Variants of an antibody Fv against the sulfur carrier protein ThiS

The starting design is an antibody Fv, a pair of heavy and light variable domains, with no well-defined position on its target. That target is ThiS, a small sulfur carrier protein from Gammaproteobacteria. All structures and binding changes described here are computed predictions, not laboratory measurements.

Target sequence: MEVLVNGETKQVSSDTLQSLLKELAFEGDFAVAVNSEFVPRSLYAEQAIQSGDQIDVLSPIAGG

Starting design: VH: EVQLVQSGAEVKKPGESLKISCKGSGYGLDIPGFAWVRQMPGKGLEWMGMIFEEYGAARYSPSFQGQVTISADKSITTAYLQWSSLKASDTAMYYCARGLGKNVLLLAYWGQGTLVTVSS VL: DIVMTQTPLSSPVTLGQPASISCRSSQSLLNTNGINLLSWLQQRPGQPPRLLIYKASNRVSGVPDRFSGSGAGTDFTLKISRVEAEDVGVYYCMQGFTSLNTFGGGTKVEIK

Here is the predicted structure of the unmutated complex.
């Protein structure tokens, strides 16, 4: 499926936020919004991802 | 009611450092996130970046990456904007803002602004 | 970056008459949930910005009903049905589709 990650189009096979973050190799401390809504870390595994979703991953500048 | 109170106006010389603050208070601050917005004299609004104070996670506009540091102290619900070496071109009004509910990018709440004047 | 283009740059209006402000984005602001992530801000002279409209057409509580937002995708409009003296200021559109918020260049509304 195709999603937007930090404004860039990505082709991904994951259908949950947790698996998508691992697939795209995001590491360290970060915060995530899906379609402009904040997702707490405890809900990453339950957050479904759909084709066309906008995913914003925010990290400390050193982890960026 | 969410309120954002910013630190007072600053008059500085080129080369000096500066750290300005934005303190959030009020009911409904359980959704993290502060944005910083610059307005140069007589100009429009420019989004500088944002931070989720809960995680210390920040993102910068490409125009401001490496030019400023955005930080936060969750324990006092305060975000900061910091320069290591001010330039005359940093003279502007600086606003902080917060999102509405879960919508961290809606910028529903705005601080009163901090005027920074940098002149030799 | 998503470029936001506003027209007109200045809108002098006779008191009590309508004003219309246009905003165009360089890409669609419609998300997968069917929501247009476009906001309108008002900045009165000497004041901080104030959110008027979010999600293209939703008025913030306390915003007078003479303000209305419309549009979808890449084209959006803010209308003031009857301009009052307190409506003088600069109006900005803002996209909330990405975490790199961008603003339109602003439209100054003034009484002629």
């Amino acid at each position: 499926m195709e999603v937007l990650v930090n404004g860039e189009t990505k082709q991904v096979s994951s259908d949950t936020l947790q698996s998508l973050l691992k697939e795209l190799a995001f590491e360290g401390d970060f915060a995530v919004a899906v379609n402009s809504e904040f997702v707490p870390r405890s809900l990453y595994a339950e957050q479904a991802i759909q084709s066309g979703d906008q995913i914003d991953v925010l990290s400390p500048i050193a982890g960026g | 009611e969410v309120q954002l109170v910013q630190s007072g106006a600053e008059v500085k010389k080129p080369g000096e450092s500066l750290k300005i603050s934005c303190k959030g208070s009020g009911y409904g601050l359980d959704i993290p996130g502060f944005a910083w917005v610059r307005q140069m004299p007589g100009k429009g609004l420019e989004w500088m970046g944002m931070i989720f104070e809960e995680y210390g996670a920040a993102r910068y506009s490409p125009s401001f990456q490496g030019q400023v540091t955005i930080s936060a102290d969750k324990s006092i619900t305060t975000a900061y904007l910091q320069w290591s070496s001010l330039k005359a071109s940093d003279t502007a009004m600086y606003y902080c803002a917060r999102g509405l509910g879960k919508n961290v990018l809606l910028l529903a709440y705005w601080g009163q602004g901090t005027l920074v004047t940098v002149s030799s | 970056d998503i470029v936001m283009t506003q027209t007109p740059l200045s809108s002098p209006v006779t008191l009590g008459q309508p004003a219309s402000i246009s905003c165009r984005s360089s890409q669609s602001l419609l998300n997968t949930n069917g929501i247009n992530l476009l906001s309108w801000l008002q900045q009165r002279p000497g004041q901080p910005p104030r959110l008027l409209i979010y999600k293209a057409s939703n008025r913030v509580s306390g915003v007078p009903d003479r303000f209305s937002g419309s549009g979808a995708g890449t084209d959006f409009t803010l209308k003031i049905s009857r301009v009052e003296a307190e409506d003088v200021g600069v109006y900005y559109c803002m996209q909330g589709f990405t975490s790199l918020n961008t603003f339109g260049g602003g439209t100054k509304v003034e009484i002629k």

Residues are numbered sequentially along each chain, not by an antibody scheme, and those marked heavy or light belong to the binder. Each step mutates the incumbent, the best design so far, and is compared with it.

The first step is heavy Pro32Leu + light Phe97Trp, in CDR-H1 and CDR-L3. Neither original residue has contacts that can be trusted. Computed binding stays about level, and the starting design remains the incumbent. The variant's placement is also uncertain, so it offers no structural explanation.

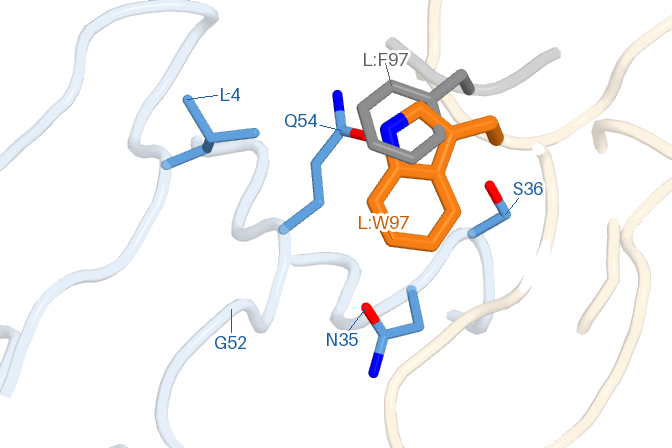
Light Phe97Trp, with the old side chain gray, the new one orange, and target residues including Leu4, Ser36 and Gln54 blue. Here and below, any dashes link polar atoms that lie close in one sampled model; the text goes by what most predictions agree on, which may be fewer bonds.

Next comes heavy Ala58Thr + light Ser99Val, in CDR-H2 and CDR-L3, again with no reliable prior contacts. Computed binding goes up, and both mutations are kept. The Fv now takes a definite position. Heavy Thr58 forms a backbone-to-backbone hydrogen bond with target Ser59, while light Val99 lies against target Asp56 and Leu58 and bonds to that aspartate through its own backbone. These beta-branched residues may favor an extended backbone suited to such bonds, though their effects cannot be separated.

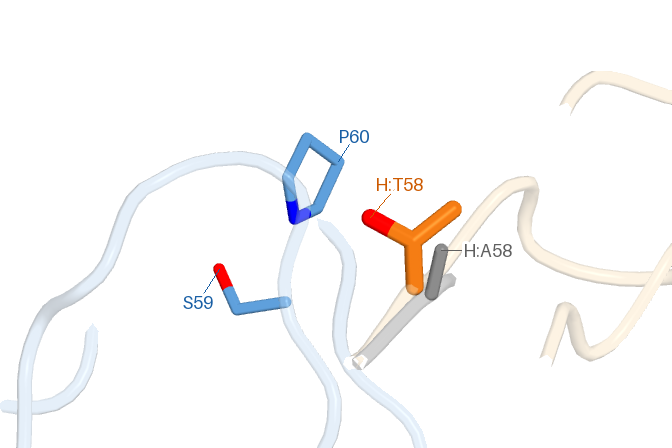
Heavy Ala58Thr beside target Ser59 and Pro60.

Heavy Tyr55Arg + heavy Leu105Lys replaces a CDR-H2 tyrosine resting on target Ala31, Phe38 and Arg41, and a CDR-H3 leucine against target Ser36. The variant is far inferior by the score and is dropped. It no longer has a dependable placement. Losing the ring and bringing positive charge near target Arg41 is a plausible cause, but the lysine may share the blame.

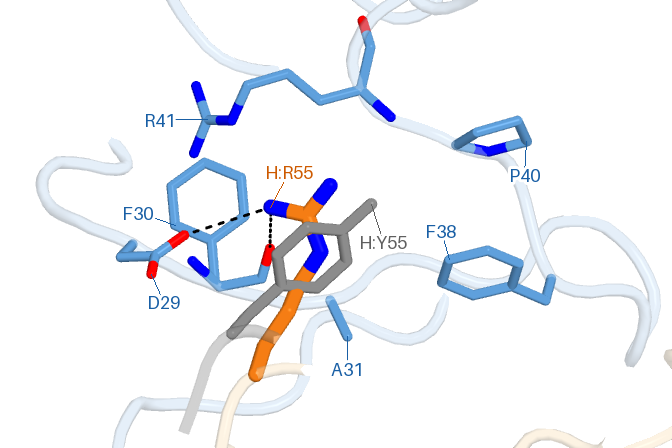
Heavy Tyr55Arg among target residues including Ala31, Phe38 and Arg41.

Heavy Met50Glu + heavy Tyr55Glu alters the same tyrosine and a CDR-H2 methionine that contacts target Leu58. Computed binding goes down, so the incumbent stands. Heavy Glu55 still meets target Ala31 and Phe38 and bonds to the Arg41 backbone, but heavy Glu50 finds no lasting partner. Heavy Arg59 also loses target Asn6, and light Thr32 loses its packing against target Gly52. Carboxylates probably suit this largely nonpolar patch poorly, being costly to strip of water.

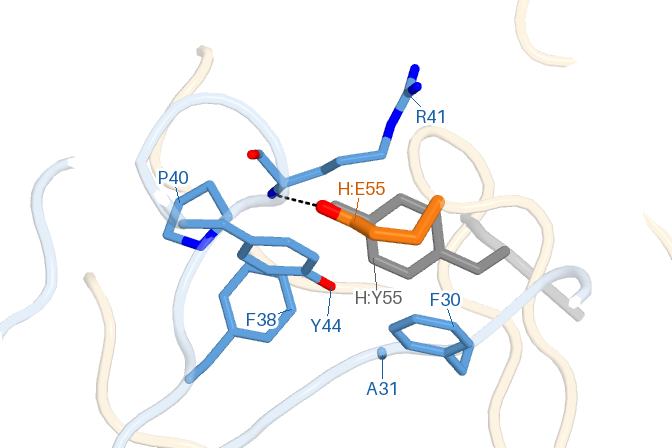
Heavy Tyr55Glu with target Ala31, Phe38, Arg41 and their neighbors.

In heavy Phe52Ile + heavy Thr58Tyr, both in CDR-H2, the outgoing phenylalanine covers target Ala31, Phe38 and Leu58, and the threonine holds the backbone bond to target Ser59. Computed binding rises sharply, making this the incumbent. Heavy Ile52 keeps target Ala31 and Phe38, whereas heavy Tyr58 only grazes target Leu58 and Ser59. Some packing is lost elsewhere, but heavy Tyr55 gains a hydrogen bond to the target's Arg41 backbone, and light Thr98 bonds to target Gln54 and Asp56. The smaller isoleucine may let the loop settle more favorably, although this step does not isolate it.

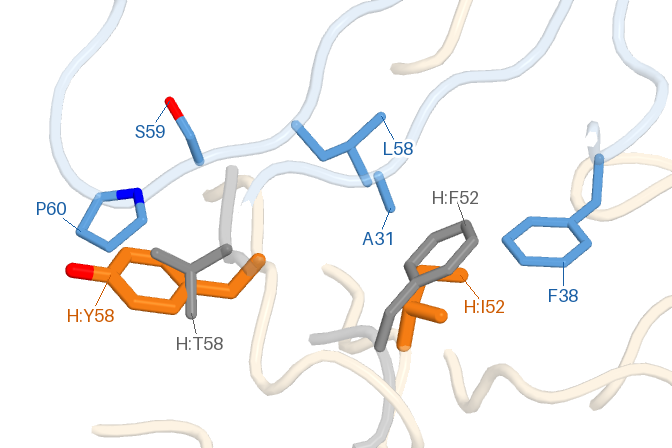
Heavy Phe52Ile + heavy Thr58Tyr with target Ala31, Phe38, Leu58, Ser59 and Pro60.

Heavy Tyr55Trp + light Phe97Trp enlarges the newly hydrogen-bonded tyrosine and a phenylalanine touching target Leu4. By the score the result is inferior, and neither mutation is kept. Light Trp97 adds contacts with target Gln54 and Ser36. Heavy Trp55 still leans on target Arg41 but gives up the hydrogen bond, along with target Ala31 and Phe38, which suggests that the larger ring fits this site badly.

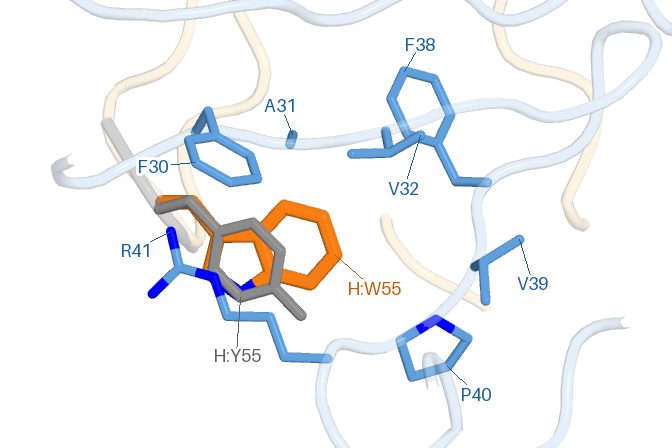
Heavy Tyr55Trp shown with target residues including Ala31, Phe38 and Arg41.

Heavy Tyr55Ala, made alone, removes the ring and hydroxyl from the site formed by target Ala31, Phe38 and Arg41. Computed binding falls, and the tyrosine stays. The alanine merely brushes target Phe30, Ala31 and Pro60, and new packing between heavy Tyr58 and target Ile61 does not compensate. The tyrosine's value probably lies in combining broad packing with a hydrogen bond.

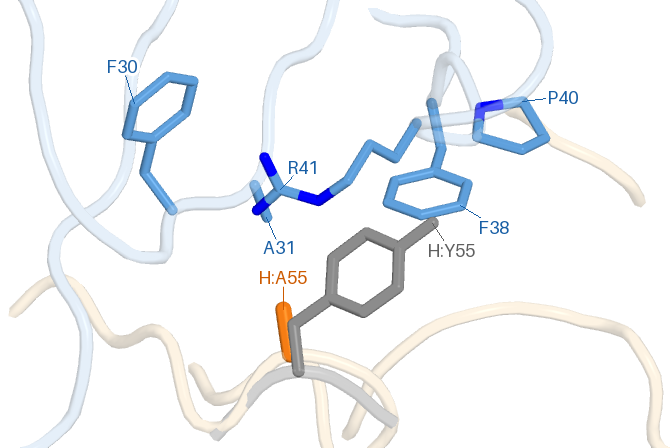
Heavy Tyr55Ala with target Phe30, Ala31, Phe38, Pro40 and Arg41.

Heavy Ala57Asn changes a small CDR-H2 residue tucked against target Phe30, Ala31 and Leu58. Computed binding hardly moves, and the alanine is retained. The asparagine preserves that packing and adds hydrogen bonds to target Arg41 and the target backbone at Asp29, Leu58 and Ser59. These may only repay the bonds to water that its amide surrenders.

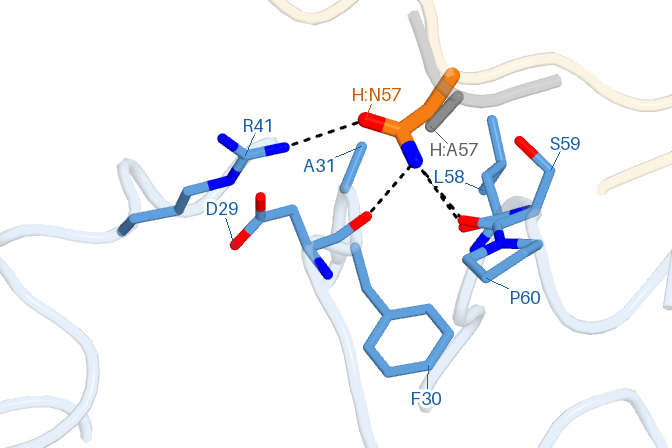
Heavy Ala57Asn amid target residues including Asp29, Arg41, Leu58 and Ser59.

The next step is heavy Tyr58Thr + light Leu37Gln. The tyrosine has only glancing contact with target Leu58 and Ser59, as does the CDR-L1 leucine with target Asn35 and Ser36. The pair proves superior by the score and is carried forward. Heavy Thr58 restores the backbone pairing with target Ser59 and bonds to that backbone through its hydroxyl too, while light Gln37 remains at the fringe. The restored pairing is a likely contributor, though glutamine may also suit its polar surroundings better than leucine.

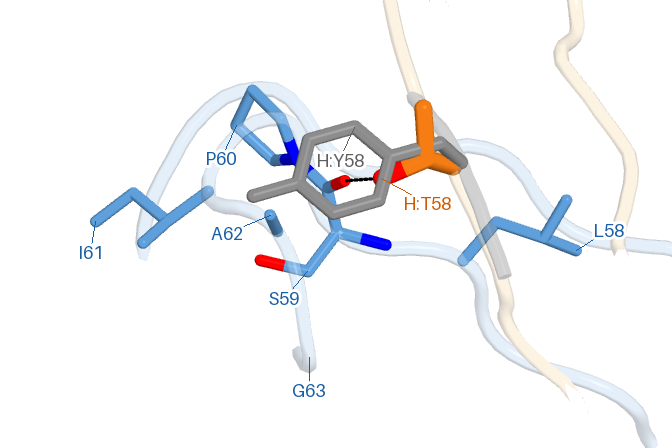
Heavy Tyr58Thr alongside the target stretch from Leu58 to Gly63.

Heavy Ile52Met + heavy Ala57Leu changes residues that share target Ala31, the isoleucine also touching target Phe38 and the alanine target Leu58. Computed binding drops steeply, and the variant is set aside. Heavy Met52 keeps the same partners, and heavy Leu57 spreads onto target Asp29, Phe30, Ser59 and Pro60. However, heavy Tyr55 and Thr58 lose their hydrogen bonds to the target backbone. The added bulk may lever the loop out of register despite the wider contact.

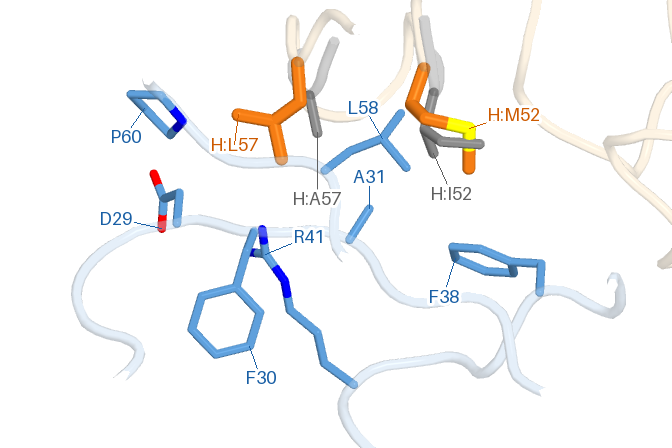
Heavy Ile52Met + heavy Ala57Leu with target residues including Phe30, Ala31, Phe38 and Leu58.

Heavy Leu105Ala shortens the CDR-H3 side chain lying against target Ser36. Computed binding goes up, and the variant becomes the incumbent. The alanine itself scarcely reaches the serine, but light Gln37 now bonds to the backbone of target Asn35, and the backbone of light Phe97 to target Ser36. Light Thr98 and the heavy Thr58 side chain lose their hydrogen bonds. Removing nonpolar bulk probably lets the light chain approach this polar loop.

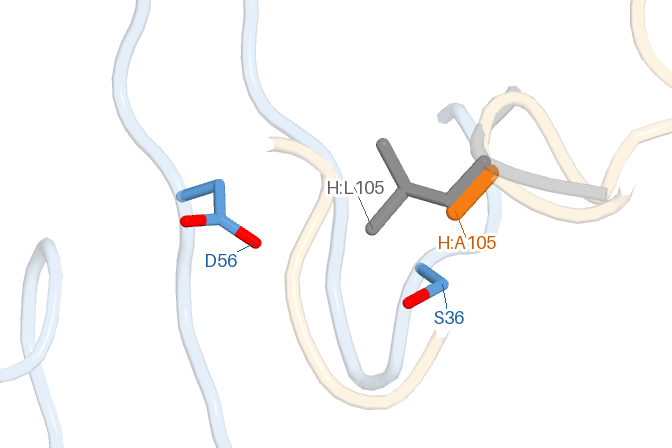
Heavy Leu105Ala with target Ser36 and Asp56.

In heavy Arg59Lys + light Phe97Gly, the original CDR-H2 arginine makes a salt bridge with target Asp56, bonds to target Asn6 and contacts target Leu58. The phenylalanine rests on target Leu4 and Gln54, besides its backbone bond. The score shows little difference, and the incumbent holds. The lysine keeps only target Leu58, the glycine makes faint contact, and light Asn33 gains a hydrogen bond to target Gln50. The contacts do not explain why so much loss is tolerated.

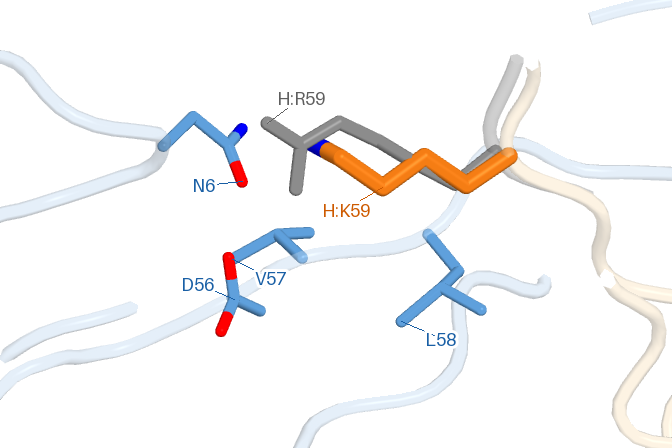
Heavy Arg59Lys with target Asn6, Asp56, Val57 and Leu58.

Heavy Gly56Asn + heavy Leu106Ala replaces a CDR-H2 glycine skimming target Ser59, Pro60 and Ile61, and a CDR-H3 leucine without consistent target contact. Computed binding is essentially unchanged, and neither is adopted. Heavy Asn56 packs against target Ile61 and pairs with its backbone, while heavy Ala106 stays out of the interface. This part of the target, near its C terminus, may be too mobile to reward added contact.

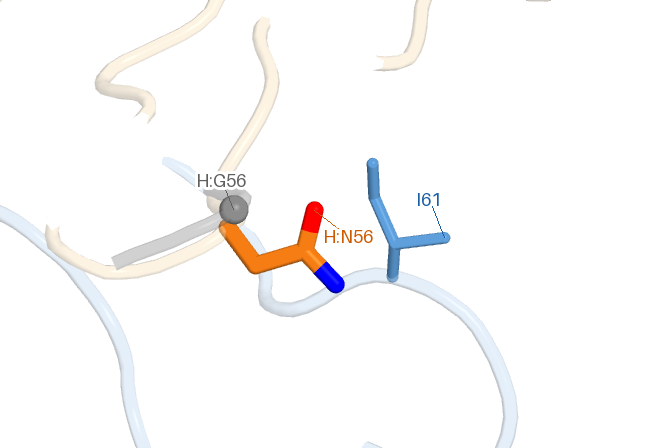
Heavy Gly56Asn next to target Ile61.

With heavy Asn103Ile + light Val99Ala, the residues replaced are a CDR-H3 asparagine loosely touching target Ser36 and Glu37, and the valine that packs against and bonds to target Asp56. This variant is inferior by the score and is not kept. Both positions retain their contacts, so the cause is unclear. It may be indirect: light Gln37 loses its bond to target Asn35, and heavy Ile31 replaces heavy Pro32 against target Phe38.

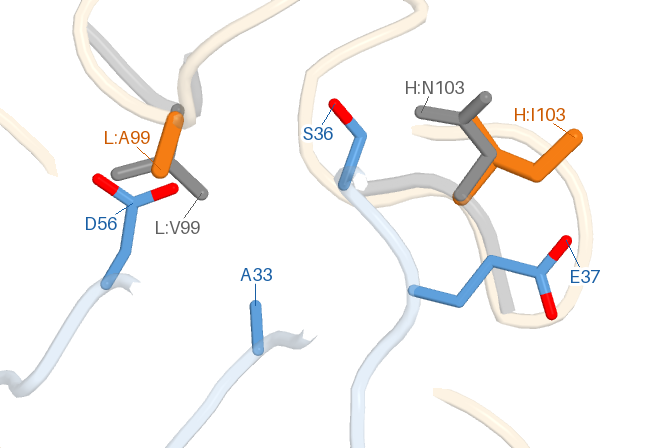
Heavy Asn103Ile + light Val99Ala with target Ala33, Ser36, Glu37 and Asp56.

Heavy Gly56His changes only the glycine at the edge of target Ser59, Pro60 and Ile61. Computed binding stays about the same, leaving the incumbent in place. Like asparagine, histidine gains packing and a backbone pairing with target Ile61, again suggesting that contact here adds little.

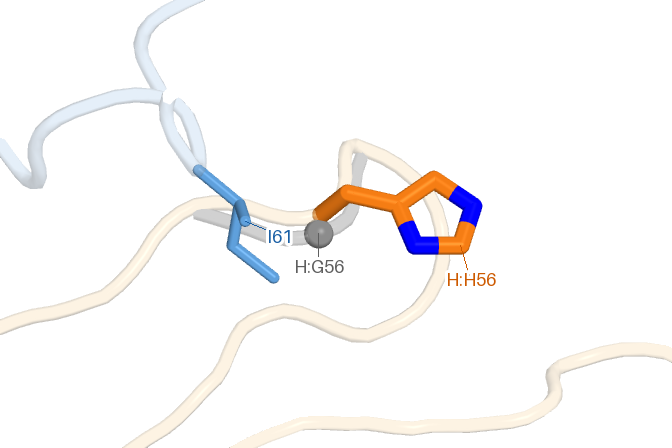
Heavy Gly56His next to target Ile61.

The best design overall is the incumbent established by heavy Leu105Ala. Far superior to the start by the score, it carries heavy Phe52Ile + heavy Ala58Thr + heavy Leu105Ala + light Leu37Gln + light Ser99Val, and its interface is predicted with confidence.

Final design: VH: EVQLVQSGAEVKKPGESLKISCKGSGYGLDIPGFAWVRQMPGKGLEWMGMIIEEYGATRYSPSFQGQVTISADKSITTAYLQWSSLKASDTAMYYCARGLGKNVALLAYWGQGTLVTVSS VL: DIVMTQTPLSSPVTLGQPASISCRSSQSLLNTNGINQLSWLQQRPGQPPRLLIYKASNRVSGVPDRFSGSGAGTDFTLKISRVEAEDVGVYYCMQGFTVLNTFGGGTKVEIK

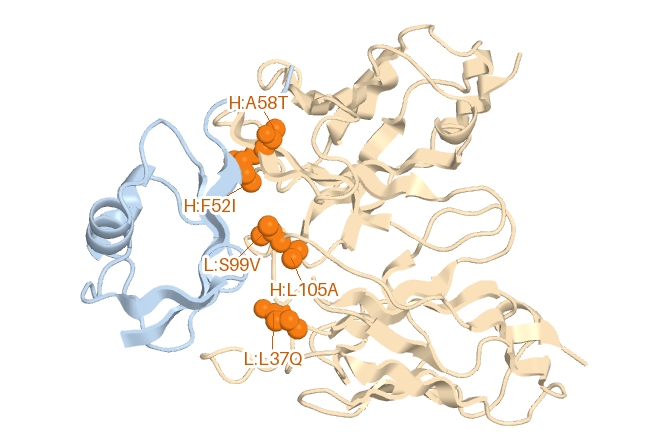
The whole final complex, with the target pale blue, the binder pale orange, and side chains that differ from the start as orange spheres.

Against ThiS, the predictions favor a closely fitted, uncharged CDR-H2 surface over target Ala31, Phe38 and Leu58. It comprises heavy Met50, a compact Ile52, a small Ala57 and Tyr55, whose ring packs while its hydroxyl reaches the target's Arg41 backbone. They also favor hydrogen bonds from the binder's backbone: heavy Thr58 to target Ser59, heavy Lys102 to target Phe38, heavy Val104 and light Gly96 and Phe97 to target Ser36, and light Val99 to target Asp56. Beta-branched residues appear to suit heavy 58 and light 99. Around target Asn35 and Ser36, the preference is for polar partners, light Thr32 and Gln37, with a small side chain at heavy 105.

The predictions disfavor variants that replace heavy Tyr55, bring charge to heavy 50 and 55, or combine longer nonpolar side chains at heavy 52 and 57, though much of that evidence comes from paired mutations. Extra hydrogen bonds at heavy 56 or 57 bring no evident gain in computed binding.